# Tuning a minibinder against UPF0122 protein GX096_05860

The target is UPF0122 protein GX096_05860 from a Clostridiales bacterium, possibly a single domain of it. The site is mostly helical, with nonpolar side chains set among many acidic ones. The binder is a 78-residue minibinder with three helices. All structures and effects here are computed, and none has been confirmed by experiment.

Target sequence: MGLPQRLEKSVEISTLCAFYGELLTDKQREALQMHYDEDLSLGEIAEQLGVSRQNVHELITRSAQKLRRYEDALGAAKNTNDLLRCLEQANDILHRVKDDVSSPKTRQDINEAIGLIDQTILRQEGEENEHGI

Starting binder: DIEEEFRDLGAEIEDLRARARRIGSRKLVHYLRMALILLFAIRRGKNNPDRQRRSIRKIRRILRILARFIRAAERKQQ

Here is the predicted structure of the unmutated complex.
């Protein structure tokens, strides 16, 4: 499968910004967002920031490297991805077992387990526990 | 309405993920999981609606591209 490499890099950088963007300066974070989220060219970003195209290139490159260094040291994005992957796999197993079970009580217990896993996935958002919008 | 957009994006991601799993593409499932992580991060951004809207547009672009690859793979399995 041949996903565009530009898409892959864009998703990678945006994900790292979700975990570590608060550790960047506002200028660093904005430059990454303009380039990867809004698809602005280096020249367009340079015009908006009032700096040279070369300065924008260096800013984006160093900011992306900084995000990768945080992930190398802390692993928060990898840990979240691994957790969600495990929860998805557990749900897949439970759905398969549910299809083979005829006992209504056992099926209900499986549905309850699926529900607990779904609630754990939602807990990654952090907002639904006490102070819903 | 931002909350409606979150709900719509979440539902779309879930649909695409199930379809990617059925075609057996671990890579598509991986990137849909990353899109879900991005959606969660937007909800945690509290006092910046313009940033939220930019991030929503990014996720929609990601999903449009992933959906095209999923549809192409589904046609191949017919």

Initially, binder helix 2 lies across target V11, T15, F19 and L84. Helix 1 reaches target E88 and D92, and helix 3 runs from the acidic D37–D39 stretch to L3 and P4. Each mutant is compared with the parent sequence, the best design up to that point.

## A11R and F40L

Under A11R and F40L, predicted affinity goes up sharply. On helix 2, F40 lies against target Q124 and E125, whereas L40 keeps Q124 and reaches L122, a natural nonpolar partner. Position 11 on helix 1 has no stable target contact either way. The leucine offers the more visible explanation, but neither replacement is tested alone. Both enter the parent sequence.

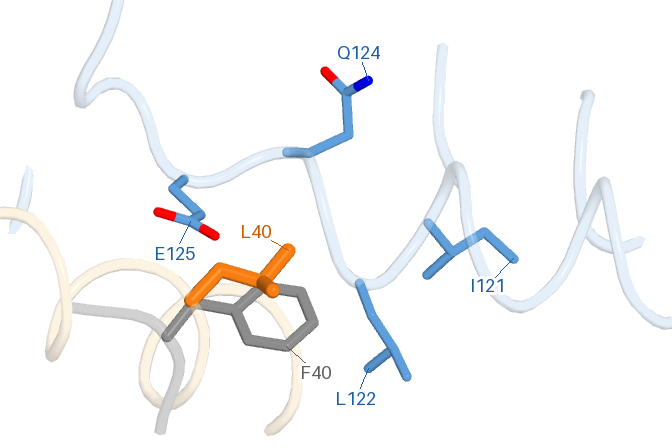
F40L beside target I121, L122, Q124 and E125, with the old side chain gray, the new one orange and target residues blue. Here and below, any dashes link polar atoms that lie close in one sampled model; the text counts only contacts that most of the models share.

## L38F and F69Y

The L38F and F69Y changes seem to hurt predicted binding. On helix 2, F38 keeps target S14 but trades T15 for A18. On helix 3, F69 rests on target G2, L3 and P4, which Y69 only grazes. The added hydroxyl may suit this nonpolar patch poorly. Neither is kept.

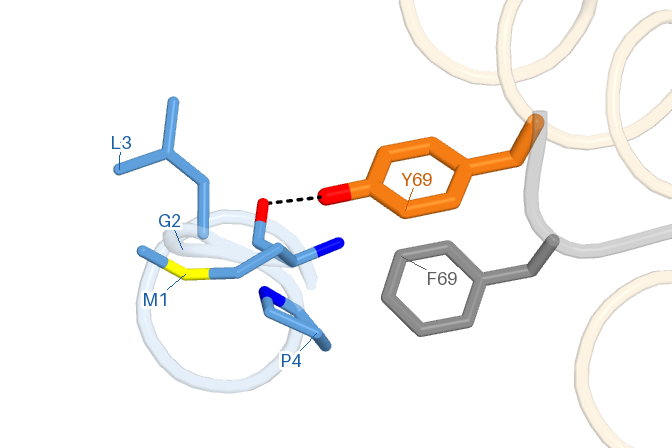
F69Y beside target M1, G2, L3 and P4.

## L40Y and R43H

Note on L40Y and R43H: predicted binding goes far down. In the parent sequence, L40 sits against target L122 and Q124, and R43 brushes L122. The mutant cannot be placed reliably, so its contacts offer no explanation. Both are dropped.

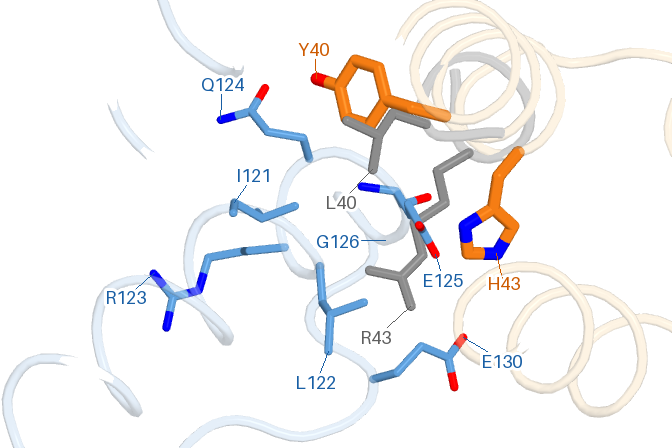
L40Y and R43H near target L122, Q124 and E125.

## R17H and R21H

The R17H and R21H changes hurt modelled binding badly. On helix 1, H17 still meets target E88 and adds a hydrogen bond, but H21 loses the salt bridge to target D92. Short, mostly neutral histidines are probably poor substitutes for arginines facing these acids. The parent sequence stands.

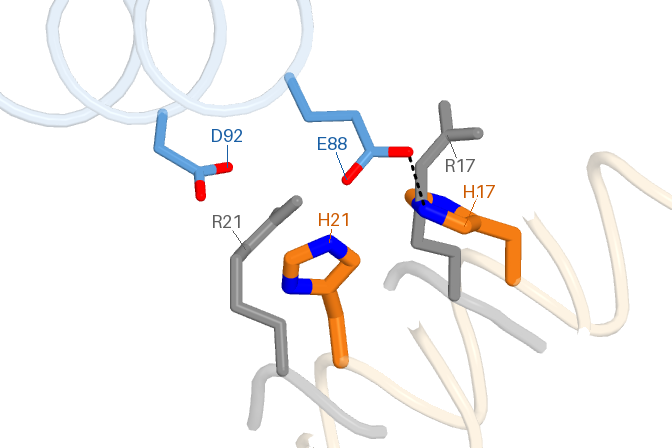
R17H and R21H opposite target E88 and D92.

## L28A and F69R

All told, the L28A and F69R mutant is predicted to bind much more weakly. Both original side chains lean on target L3, and both replacements let it go. A28 only skims target M1, while R69 meets M1 and hydrogen bonds to the G2 backbone. Binder K27 also loses L3 and its salt bridge to target E8. Stripping nonpolar cover from L3 plausibly explains the drop, and neither is kept.

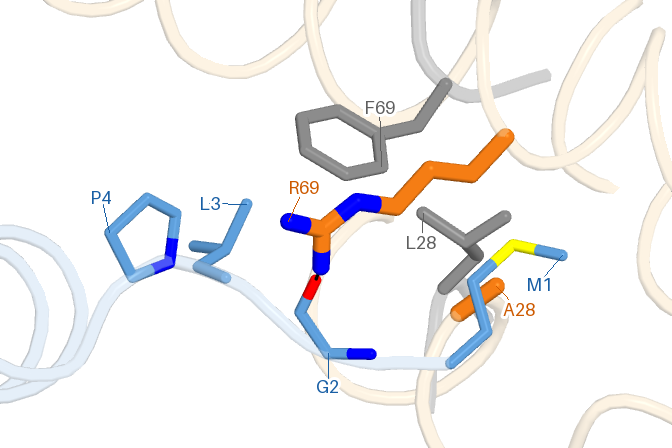
F69R and L28A around target M1, G2, L3 and P4.

## K27E and L38F

The likely effect of K27E and L38F is that binding gets stronger. On helix 2, E27 gives up target L3 and the E8 salt bridge for packing and a backbone hydrogen bond at M1. F38 keeps target S14 and T15, and its larger ring adds V11. The binder shifts, bringing its E14 to target L122, R17 to D118 and H30 to E8. Since L38F fares worse alongside F69Y, its value may depend on its companion. Both enter the parent sequence.

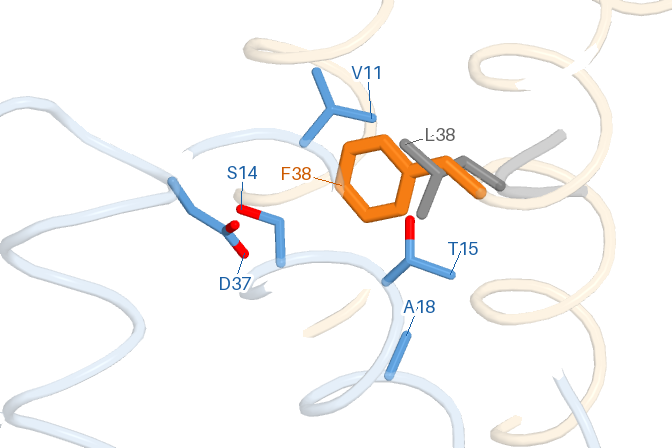
L38F among target V11, S14, T15, A18 and D37.

## R54N and S55N

Under R54N and S55N, predicted affinity falls steeply. On helix 3, R54 forms salt bridges with target E30 and E38, and S55 hydrogen bonds to Q33 and D37. The asparagines lose all these bonds, probably because N54 lacks reach and charge while N55 fits less well than the small serine. Both are dropped.

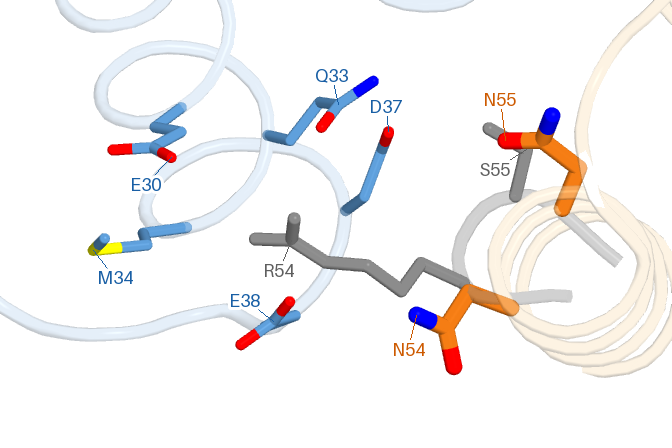
R54N and S55N facing target E30, Q33, D37 and E38.

## R43Y and I65G

The R43Y and I65G changes seem to hurt greatly in the prediction. R43 lies against target Q124, and I65 is only just in contact with L3. No dependable arrangement emerges for the mutant. Glycine may destabilize helix 3, though the contacts cannot show this. Neither is kept.

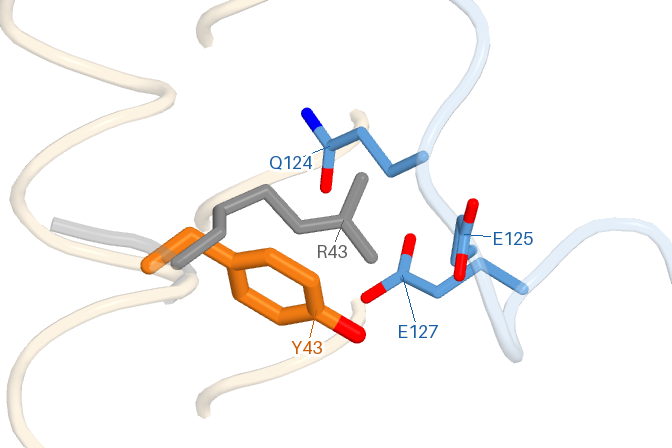
R43Y near target Q124, E125 and E127, with the mutant laid onto the parent sequence's pose.

## R21E, Y31W, I37T and F38H

Note on R21E, Y31W, I37T and F38H: modelled binding goes down. E21 turns the salt bridge with target D92 into a like-charge encounter, although binder R17 now pairs with D92. On helix 2, W31 gains target V11 while H38 loses it, and T37 hydrogen bonds to N81 but leaves L84. Repulsion and thinner nonpolar packing could both contribute. The parent sequence stands.

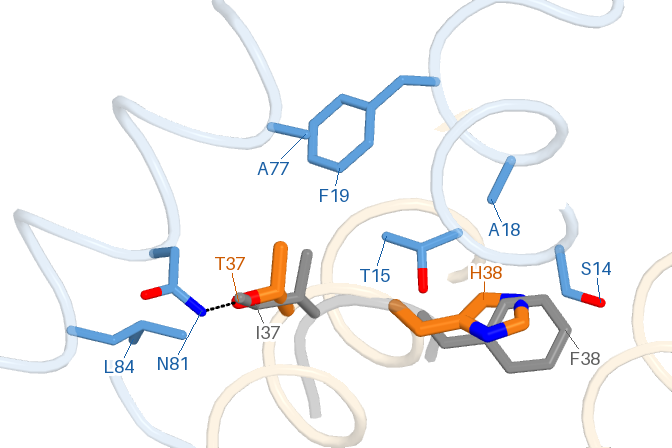
I37T and F38H near target S14, T15, F19, N81 and L84.

## Y31I and M34F

The Y31I and M34F changes hurt predicted binding severely. I31 keeps target E8 but loses L3. F34 leaves target E8 and V11 for E12, T15 and N81, suggesting that the rigid ring cannot settle where flexible methionine does. Both are dropped.

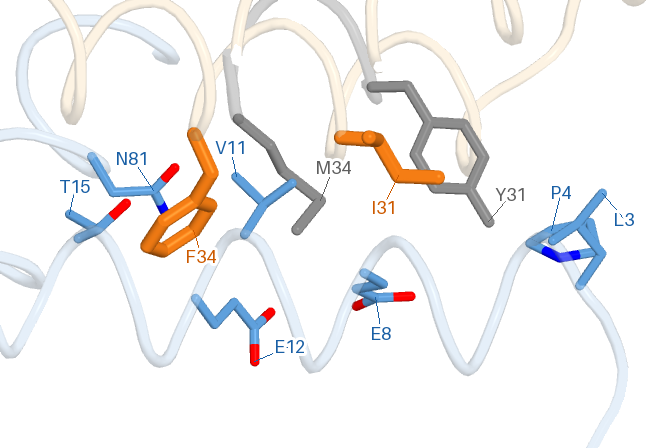
M34F and Y31I near target L3, E8, V11, E12, T15 and N81.

## R33K and I62L

All told, the R33K and I62L mutant is expected to bind far more weakly. On helix 2, R33 hydrogen bonds to target N81, lies along L84 and R85, and pairs with E88. On helix 3, I62 meets target V11. The mutant has no trustworthy placement, so the cause is unclear, though lysine offers fewer hydrogen bond donors than arginine. Neither is kept.

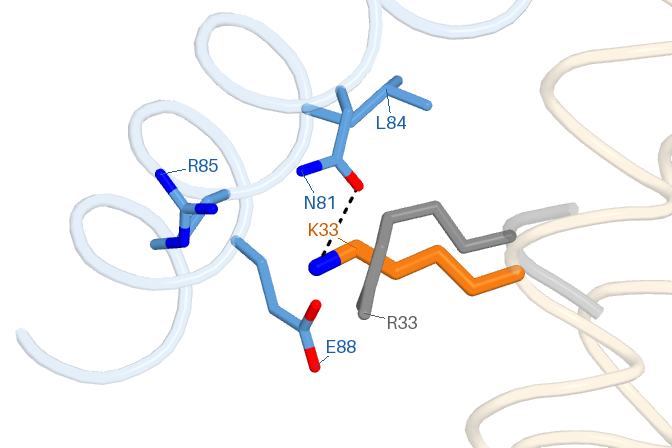
R33K beside target N81, L84, R85 and E88.

## E14I and K58R

The likely effect of E14I and K58R is that binding gets much weaker. E14 rests on target L122, close to the like-charged D118. On helix 3, K58 sits among target V11, S14 and D37, hydrogen bonding to S10 and the Y36 backbone. Arginine may be too bulky there, but the mutant's position is too uncertain to tell. Both are dropped.

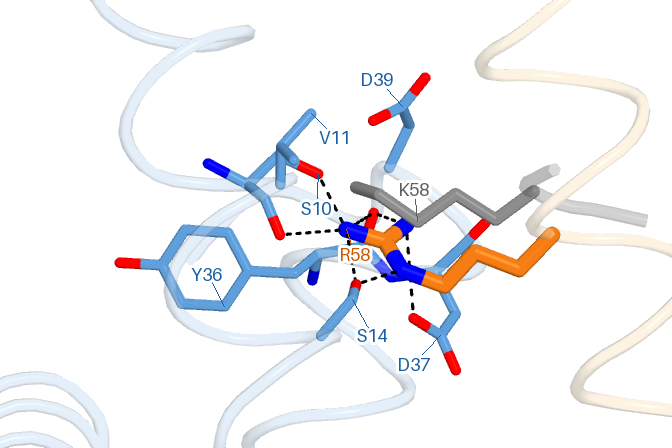
K58R among target S10, V11, S14, Y36 and D37.

## R44N and R51Y

Under R44N and R51Y, computed affinity drops a long way. N44 loses the faint contact R44 makes with target F19 and A76. On helix 3, Y51 leaves the like-charged target R29 and reaches A18, but binder R54 loses its E30 salt bridge and S55 its Q33 hydrogen bond. The ring may disturb this polar network. The parent sequence stands.

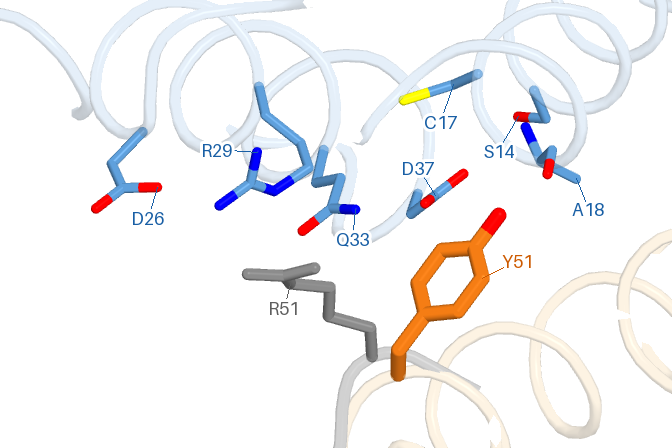
R51Y near target A18, R29, Q33 and D37.

## R21K and R51W

The R21K and R51W changes seem to hurt predicted binding considerably. K21 preserves the salt bridge to target D92 but loses a hydrogen bond to H95. W51, like the tyrosine, turns from target R29 toward A18 and gives up the backbone hydrogen bond to Q33. This again suggests that aromatics suit position 51 poorly, though neither is tested alone. Both are dropped.

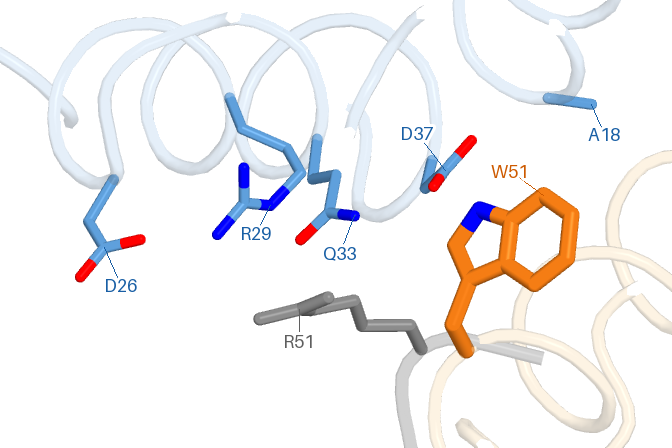
R51W near target A18, R29, Q33 and D37.

## A41M, I42F, R54N and F69M

Note on A41M, I42F, R54N and F69M: predicted binding goes down heavily. On helix 2, M41 touches the same target A18 and F19 as alanine, and F42 spreads over S14, A18 and D37. N54 again forfeits the salt bridges to target E30 and E38, and M69 loses M1 and L3. These losses probably outweigh the added packing. None is kept.

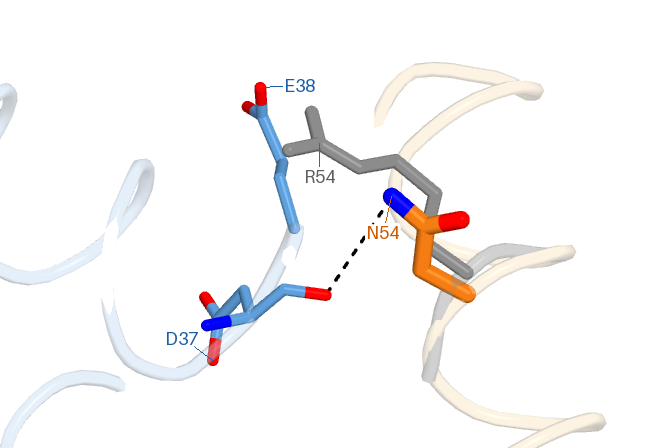
R54N beside target D37 and E38, with the old binder laid onto the new pose.

## E3R, I37V, R43Q and F69W

The E3R, I37V, R43Q and F69W changes help predicted binding. Position 3 stays clear of the target, and Q43 keeps Q124. V37 retains target T80 and N81 while releasing F19 and L84. W69 moves from target M1 and G2 to cover L3 and P4, good partners for a broad ring. Binder R44 and N47 gain hydrogen bonds to target T80 and the A18 backbone, perhaps because the smaller valine lets them approach. The credit cannot be divided, and all four enter the parent sequence.

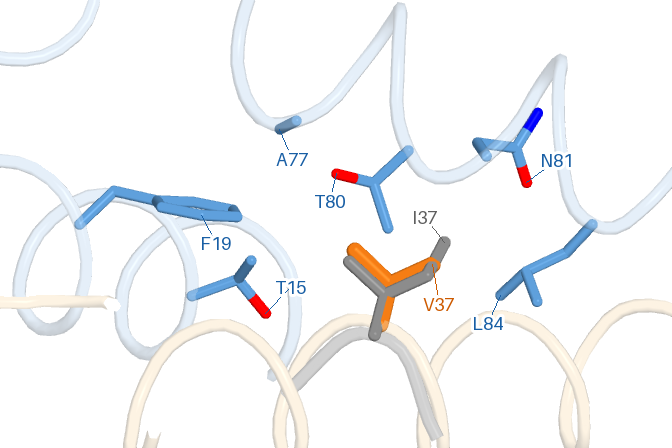
I37V among target T15, F19, T80, N81 and L84.

## E14M and I65E

All told, the E14M and I65E mutant is predicted to bind about the same. M14 adds target I121 to its L122 contact, E65 stays at the fringe of L3 and L7, and binder R44 loses its hydrogen bond to T80. The effects may be small or may cancel. Neither is kept.

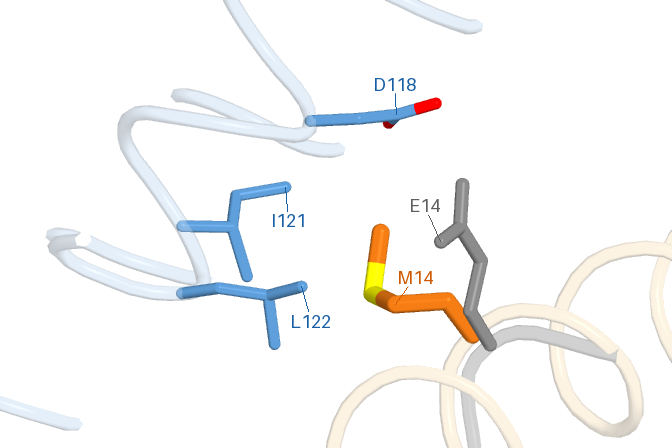
E14M near target D118, I121 and L122.

## The resulting design

The best design carries E3R, A11R, K27E, I37V, L38F, F40L, R43Q and F69W. It is predicted to bind far better than the starting binder, with a confidently modelled interface.

Final binder: DIREEFRDLGREIEDLRARARRIGSRELVHYLRMALVFLLAIQRGKNNPDRQRRSIRKIRRILRILARWIRAAERKQQ

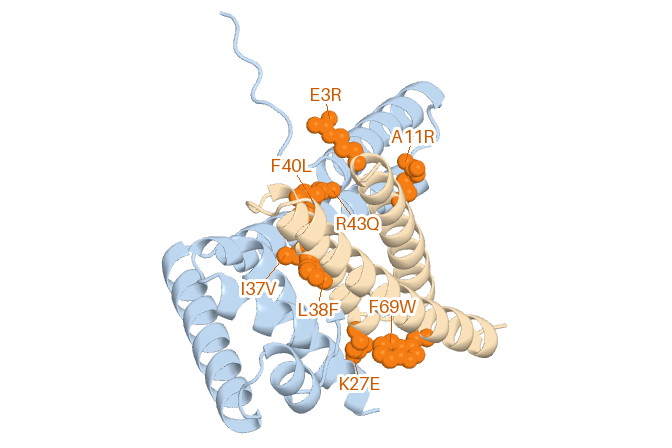
The whole final complex, with the target pale blue, the binder pale orange and side chains that differ from the start as orange spheres.

## What this target wants

Because replacements come in groups, preferences at single positions are inferences. The predictions favor a largely nonpolar center on binder helix 2: flexible M34 and aromatic F38 over target V11, compact V37 by T80 and N81, and L40 by Q124. Target L3 and P4 favor aromatic cover, supplied by binder Y31 and W69.

Around this center, the predictions favor long basic side chains facing the target's acids: binder R17 and R33 at E88, R21 at D92, and R54 at E30 and E38. Binder R51, S55 and K58 complete the polar network around target Q33, Y36 and D37.

They weigh against shortening those arginines, placing an acid opposite target D92, uncovering target L3, and putting rings at binder positions 43 or 51. Even swaps between lysine and arginine at binder positions 21, 33 and 58 appear only in mutants predicted to bind much more weakly.